Case study of a minibinder for ferrous iron transport protein A

An arginine on a strand of ferrous iron transport protein A, from Geovibrio, lies where both helices of a 67-residue minibinder meet the target. It offers two kinds of recognition: a charged tip that donates hydrogen bonds and a long stem for packing.

The target sequence, possibly one domain of the protein, is MCSNFITAEGTICLADAKKGEKCEIAGFCKCCDRQSVRRLIDFGFIKGRTLEIVEDAGDGNLTVDLEGNRLCICGNLSSKINITPCRHRHGRHR

The starting binder is SPSPEEVMEFVNALWPEILRLRRLMERVLEEGGSKSDPEYQDLKRRQNAVRKAHVDTVMKYFFPEDN

Structure prediction before any mutation:
């Protein structure tokens, strides 16, 4: 039972982010189970925080730098985090 | 009871402390210490307490048990 305050529907998830991108966490997938949410929060994955993709191992695992906390996250968990790219352009993104 | 925004303000105030304690633990090791050192163990204990407060608060307010 995920709260709408910290969940989000998105067109892009963390599992699909590219090496070198700086991203903002938009929220958890609304289908995310309680145990996975707890693990993600303990790692620091909370709406509004930013991260950078440091490495993509090519096997579904990503290494990210989450506001100073470098960690490896598997595809099963990263697919449950929706992100927005951190960029600006005229009238489209903020 | 606090608003969602107030809860997140509290939670987000804990995050820098978690990172600060992690950096201090890393510093102990960089200076030739070990994870068995009393200083390292004390920092780990303090970090675990802040991490628990951080995760438990989010779970309590946004993902309550539905039993």
């Amino acid at each position: 039972m995920c709260s709408n305050f910290i969940t989000a529907e998105g067109t892009i998830c963390l599992a699909d982010a590219k090496k070198g991108e700086k991203c903002e966490i938009a929220g958890f997938c609304k289908c995310c189970d309680r145990q996975s949410v707890r693990r993600l929060i303990d790692f620091g994955f909370i709406k509004g925080r930013t991260l950078e993709i440091v490495e993509d191992a090519g096997d579904g695992n990503l290494t990210v730098d989450l506001e100073g906390n470098r960690l490896c996250i598997c595809g099963n968990l990263s697919s449950k985090i929706n992100i927005t790219p951190c960029r600006h352009r005229h009238g489209r993104h903020r | 009871s606090p608003s969602p925004e107030e809860v997140m303000e509290f939670v987000n105030a804990l995050w820098p402390e978690i990172l600060r304690l992690r950096r201090l633990m890393e510093r102990v090791l960089e200076e030739g210490g070990s994870k068995s050192d009393p200083e390292y163990q004390d920092l780990k204990r303090r970090q675990n307490a802040v991490r628990k407060a951080h995760v438990d608060t989010v779970m309590k307010y946004f993902f309550p048990e539905d039993n």

The arginine is the target's R49, met by the binder's N12 and W15 from the first helix and H54 from the second. The second helix also lies against a target helix bearing R34, V37, R38, I41 and D42, while the binder's F62 and F63 reach the target's N-terminal loop. All structures and binding effects here are computed, and none is measured. Every swap is in the binder, and each variant is made from and compared with the best design so far.

The first variant combines R22→N with V55→L and is computed to be favorable. Position 22, in the first helix, gives up a marginal contact with the target's N69. In the second helix, valine lies against the target's R38, I41 and D42, and the longer leucine keeps R38 and I41. Leucine suits helices and may fit this surface better, though neither swap is tested alone. Both are carried forward.

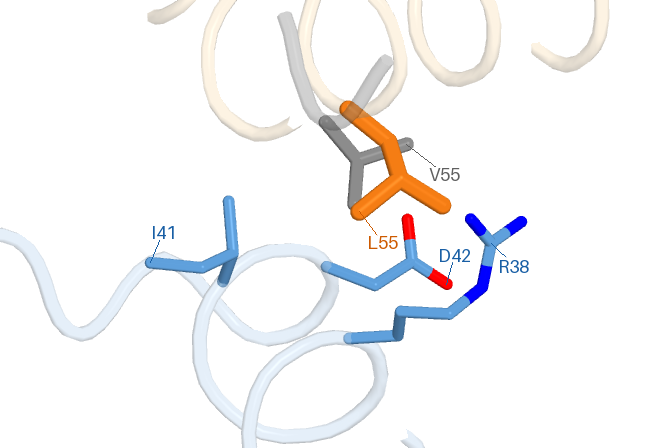
V55→L beside the target's R38, I41 and D42, with the old side chain gray, the new one orange and target residues blue. Dashes in these pictures mark polar contacts in a single prediction; the text counts only contacts that most of the models share.

L55→S with F63→L is computed to be unfavorable. Serine hydrogen-bonds to the target's D42 but no longer reaches I41, and the binder's R51 loses its salt bridge to D42. In the loop after the second helix, L63 keeps the target's F5 and V37 but trades F28 for I6. The new hydrogen bond apparently cannot make up for these losses.

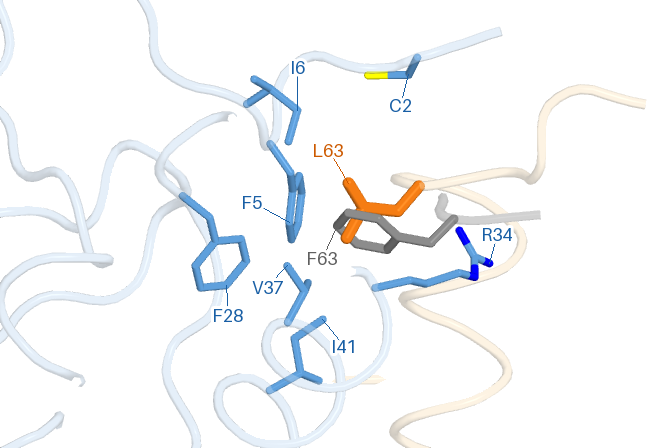
F63→L among the target's F5, I6, F28, V37 and neighbors.

Pairing W15→D with F63→V is computed to be strongly unfavorable, and no reliable binding pose emerges. The tryptophan had rested on the target's F43, G44, R49 and N69, and the phenylalanine on F5, F28 and V37. Although aspartate could in principle pair with arginine, these small side chains probably cannot replace the broad rings.

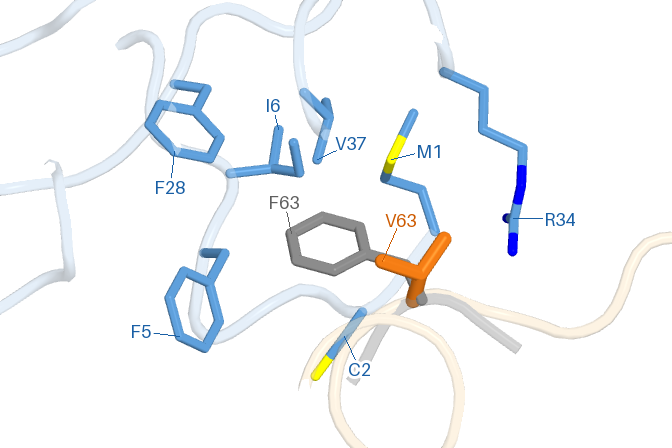
F63→V laid onto the earlier pose, near the target's F5, F28 and V37.

Q47→H together with F63→Y is computed to be favorable, and this becomes the best design so far. Position 47, in the second helix, makes no lasting target contact as either residue. Tyrosine preserves the aromatic ring, the packing against the target's F28 and V37 and the backbone hydrogen bond to R34, but loses F5. The binder's L55 gains contact with the target's D42. These contacts do not clearly explain the gain.

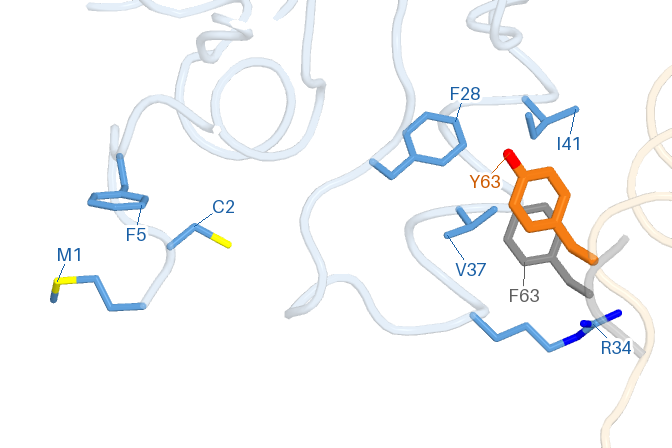
F63→Y beside the target's F5, F28, R34 and V37.

For L19→K with E26→R, both in the first helix, the computed effect is strongly unfavorable. Leucine packs against the target's G68 and N69, whereas lysine lies against E67 and hydrogen-bonds to its backbone. Position 26, previously free of steady contact, only grazes the target's R70. The binder's N12 also loses its hydrogen bond to the target's R49.

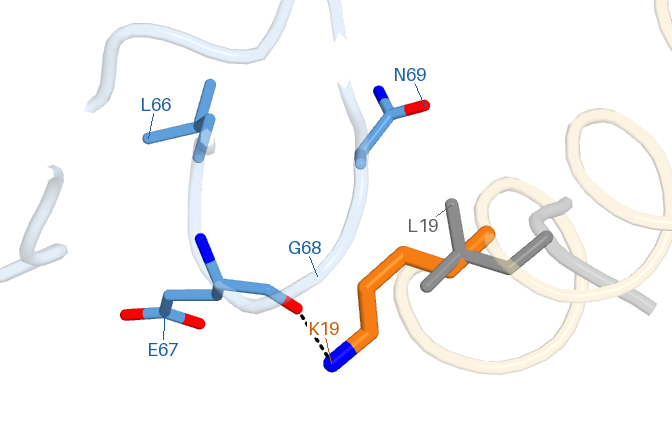
L19→K beside the target's L66, E67, G68 and N69.

L19→K returns alongside E39→A, and the pair is computed to be strongly unfavorable. Position 39, in the second helix, has no steady contact before or after. Lysine again exchanges packing on the target's G68 and N69 for a bond to the E67 backbone, while the binder's W15 loses its own bond to that backbone. The repetition suggests that lysine is the liability, despite the acidic residue nearby.

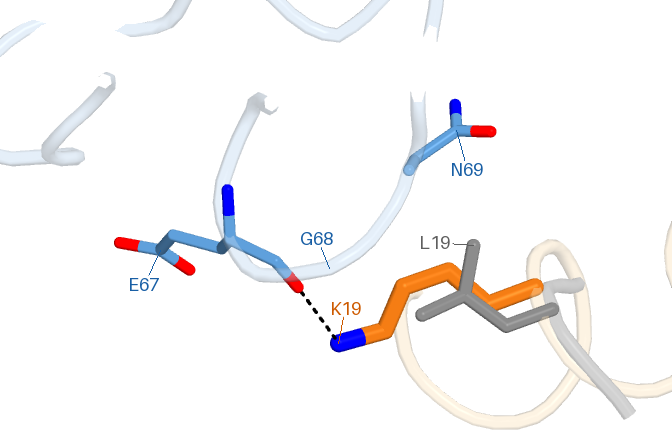
L19→K beside the target's E67, G68 and N69.

The variant with L55→V and Y63→E is computed to be strongly unfavorable. Valine touches the same target residues as leucine, but glutamate gives up F28, V37 and the backbone bond to R34. A carboxylate is probably a poor match for that nonpolar patch. The binder's D56 regains a salt bridge with the target's R38, while the binder's K52 brings a like charge close to it.

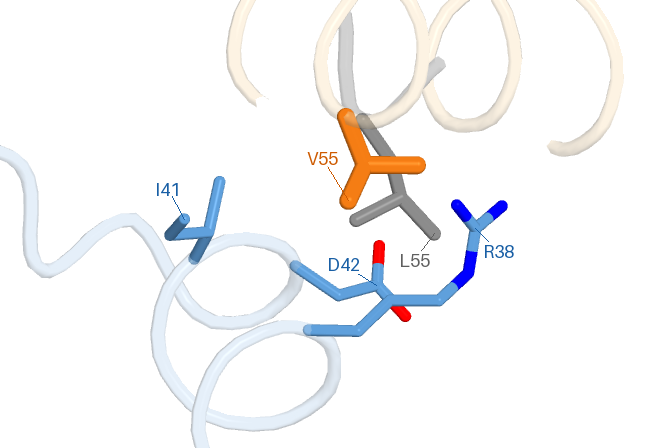
L55→V against the target's R38, I41 and D42.

Combining W15→R and H54→W is computed to be strongly unfavorable, leaving the binder without a dependable pose. Both original residues meet the target's R49, tryptophan by packing and histidine by a hydrogen bond. Arginine plausibly repels R49, while tryptophan at 54 adds bulk and lacks histidine's acceptor nitrogen.

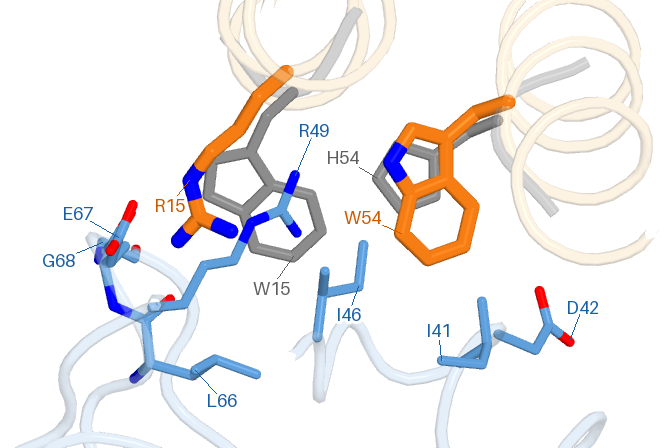
W15→R and H54→W laid onto the earlier pose, near the target's I46, R49 and E67.

A49→V with Y63→F is computed to be favorable, and both swaps are kept. The binder's position 49, in the second helix, stays clear of the target. Phenylalanine holds the target's V37 and the R34 backbone bond, and trades F28 for M1, C2 and F5. The binder's W15 now packs on the target's L66 and bonds to the E67 side chain. Since exchanges in both directions at 63 accompany gains, these variants do not establish which ring is preferable.

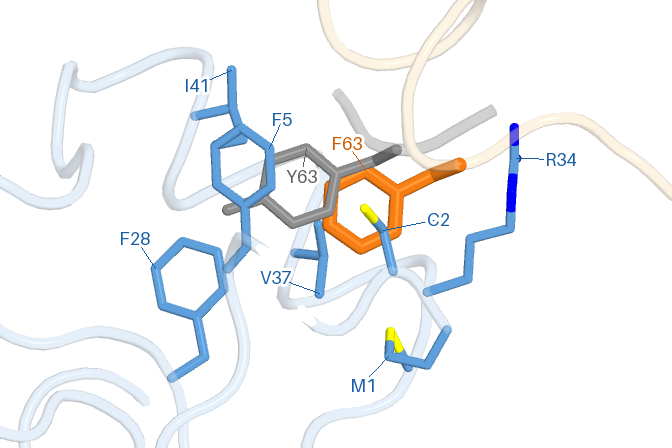
Y63→F among the target's M1, C2, F5, F28 and V37.

With N12→V and D56→N, the computed outcome is strongly unfavorable. Valine cannot make asparagine's hydrogen bond to the target's R49 and merely brushes N4, while position 56 loses a faint contact with R38. The pose shifts, and the binder's W15 leaves the target's G44, L66 and E67. The asparagine at 12 may help hold the first helix in register.

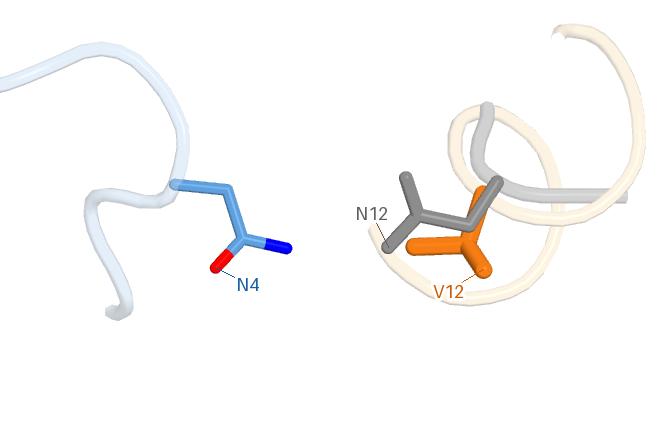
N12→V near the target's N4, with the old binder laid onto the new pose.

L19→M plus R51→S is computed to be strongly unfavorable. Methionine keeps the target's N69 but loses E67, and the binder's N22 loses a hydrogen bond it had formed with N69. In the second helix, short, neutral serine only skims the target's D42, with which arginine had made a salt bridge. Either change could be responsible.

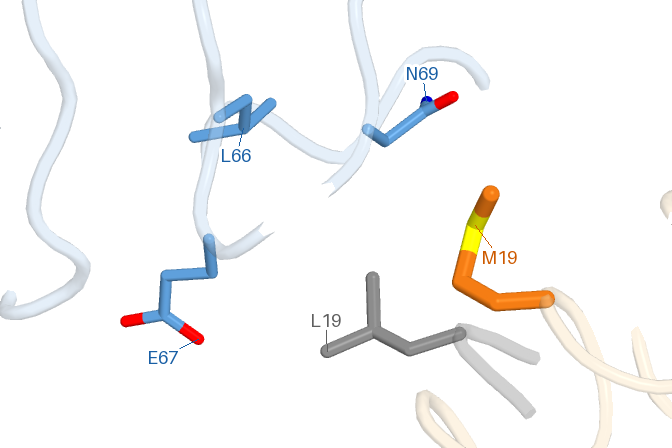
L19→M beside the target's L66, E67 and N69.

Swapping H54→Y and L55→K is computed to be strongly unfavorable, with no trustworthy pose. Histidine had bonded to the target's R49, and leucine had covered R38, I41 and D42. Tyrosine may be too long for the histidine's place, and lysine would put a positive charge beside R38 as well as D42.

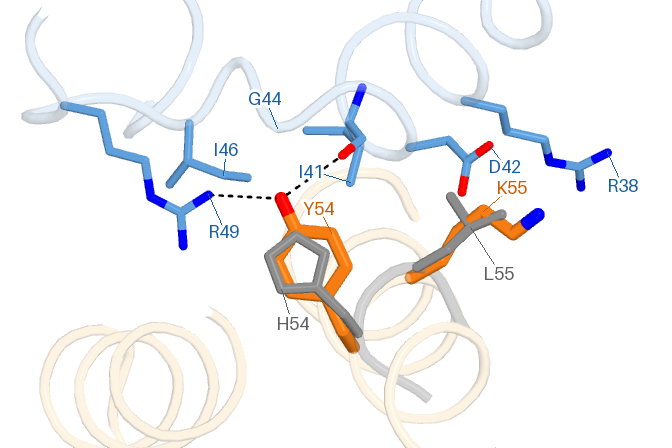
H54→Y and L55→K with the target's R38, I41, D42 and R49.

The pair W15→Y and L19→N is computed to be strongly unfavorable, and the binder finds no convincing placement. Tryptophan had spanned the target's G44, R49 and L66 while bonding to E67, with leucine against E67 and N69. A smaller ring and a polar amide probably cover this surface less well.

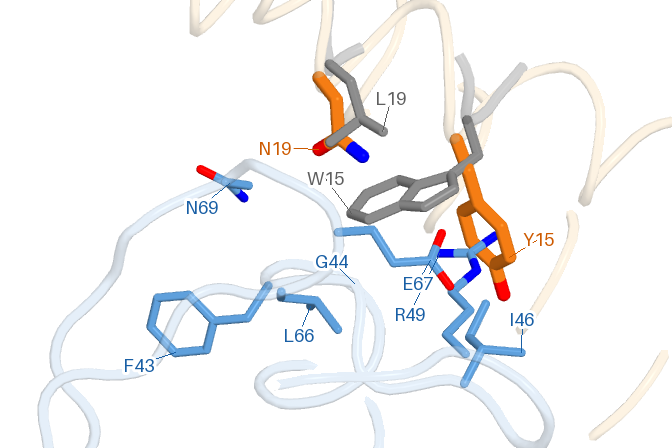
W15→Y and L19→N laid onto the earlier pose, near the target's R49, L66, E67 and N69.

For M59→Y with P64→Q, the computed result is strongly unfavorable. In the second helix, tyrosine keeps methionine's contacts with the target's R34, V37 and R38, adding I41 and a hydrogen bond to R34. Loop position 64 loses its slight touch on R34. Farther away, the binder's W15 and L19 both lose the target's E67, so the rigid ring or the missing proline may disturb the overall fit.

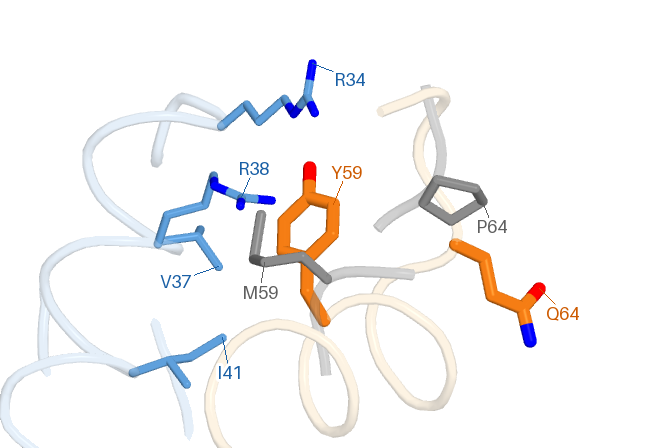
M59→Y against the target's R34, V37, R38 and I41.

N22→T and F62→L together are computed to be strongly unfavorable. Threonine lacks asparagine's hydrogen bond to the target's N69. At the end of the second helix, leucine loses phenylalanine's packing against the target's C2 and F5, and the binder's V58 and F63 also lose contacts with that loop. The ring at 62 may support this whole cluster.

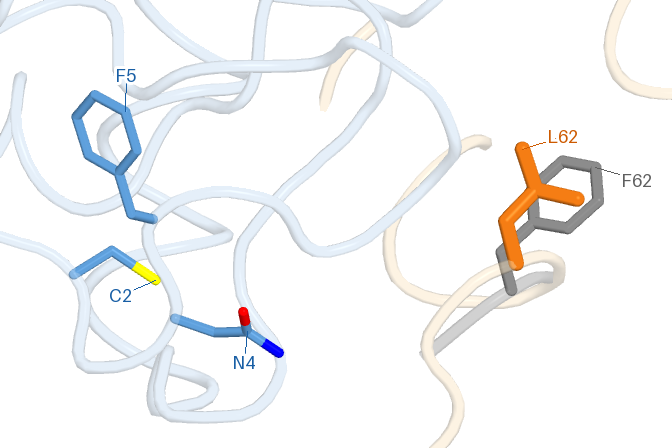
F62→L beside the target's C2, N4 and F5.

The variant carrying P4→Q and N12→Y is computed to be strongly unfavorable. The binder's position 4, early in the first helix, has no steady contact either way. Tyrosine packs against the target's I46 but forfeits the hydrogen bond to R49. As with valine at 12, losing that bond is a plausible cause.

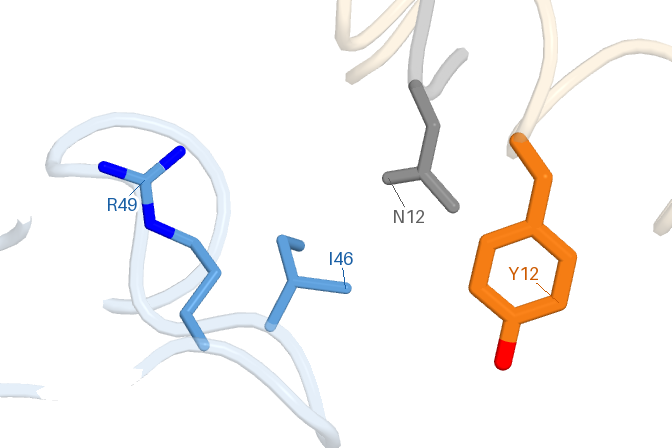
N12→Y near the target's I46 and R49.

When L55→M joins F63→W, the effect is computed to be strongly unfavorable, and no credible pose remains. Leucine had lain on the target's R38, I41 and D42, and phenylalanine among M1, C2, F5 and V37. Both replacements are hydrophobic, so shape is the likelier problem: tryptophan may be too large, or methionine too flexible.

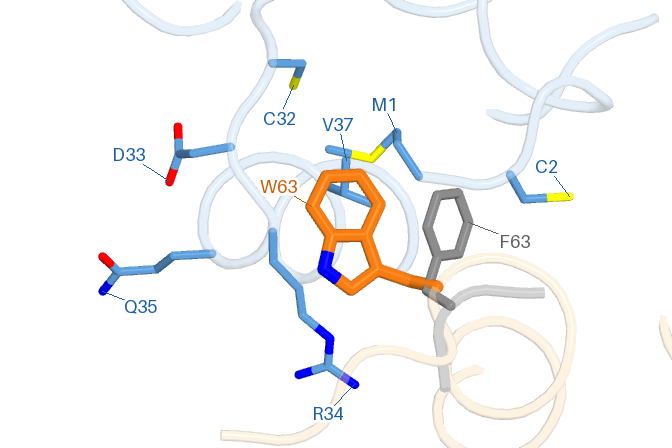
F63→W laid onto the earlier pose, near the target's M1, C2, R34 and V37.

R51→M with V58→I, both in the second helix, is computed to be strongly unfavorable. Isoleucine retains valine's contacts with the target's F5 and I41, but uncharged methionine cannot form a salt bridge and hardly reaches D42. The binder's N12 also loses the target's R49. Together with serine at 51, this suggests that the charge matters.

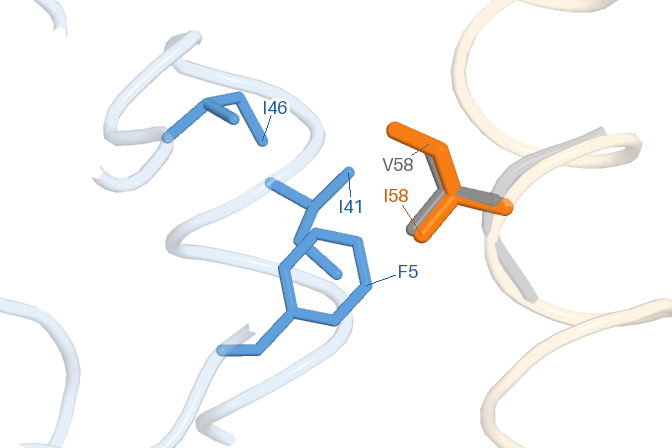
V58→I beside the target's F5, I41 and I46.

The best design overall is the one reached with A49→V and Y63→F. It differs from the start by R22→N, Q47→H, A49→V and V55→L, and is computed to be far more favorable, with a confidently modelled interface.

Its sequence is SPSPEEVMEFVNALWPEILRLNRLMERVLEEGGSKSDPEYQDLKRRHNVVRKAHLDTVMKYFFPEDN

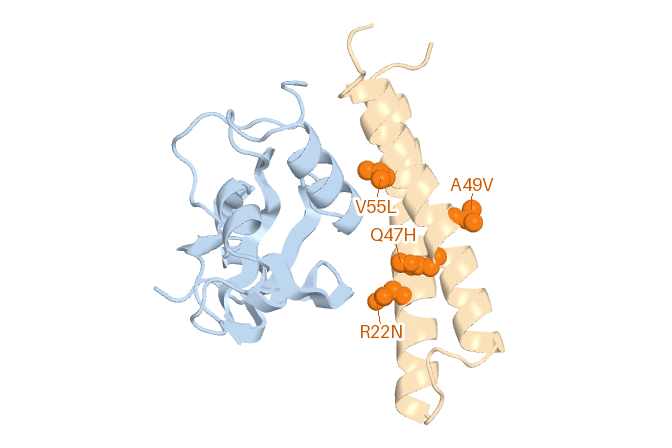
The final complex, with the target pale blue, the binder pale orange and side chains that differ from the start as orange spheres.

With the caution that every swap came paired with another, the predictions favor a binder that surrounds the target's R49 with compact hydrogen-bonding side chains, N12 and H54, and the broad ring of W15. Nearby, they favor leucine at binder position 19 against the target's E67 and N69, with the binder's N22 bonding to N69. Along the target's helix, they favor a positive R51 opposite D42, and nonpolar L55, V58 and M59 over V37, I41 and the arginine stems. The target's N-terminal loop and V37 are best met by phenylalanine at binder position 62 and phenylalanine or tyrosine at 63, with the binder's E65 pairing with the target's R34.

The predictions weigh against lysine at binder position 19, a neutral residue at 51, replacements for N12, W15 or H54, and small, charged or oversized side chains at 63. They also give little reward for a new local hydrogen bond when established packing is lost with it.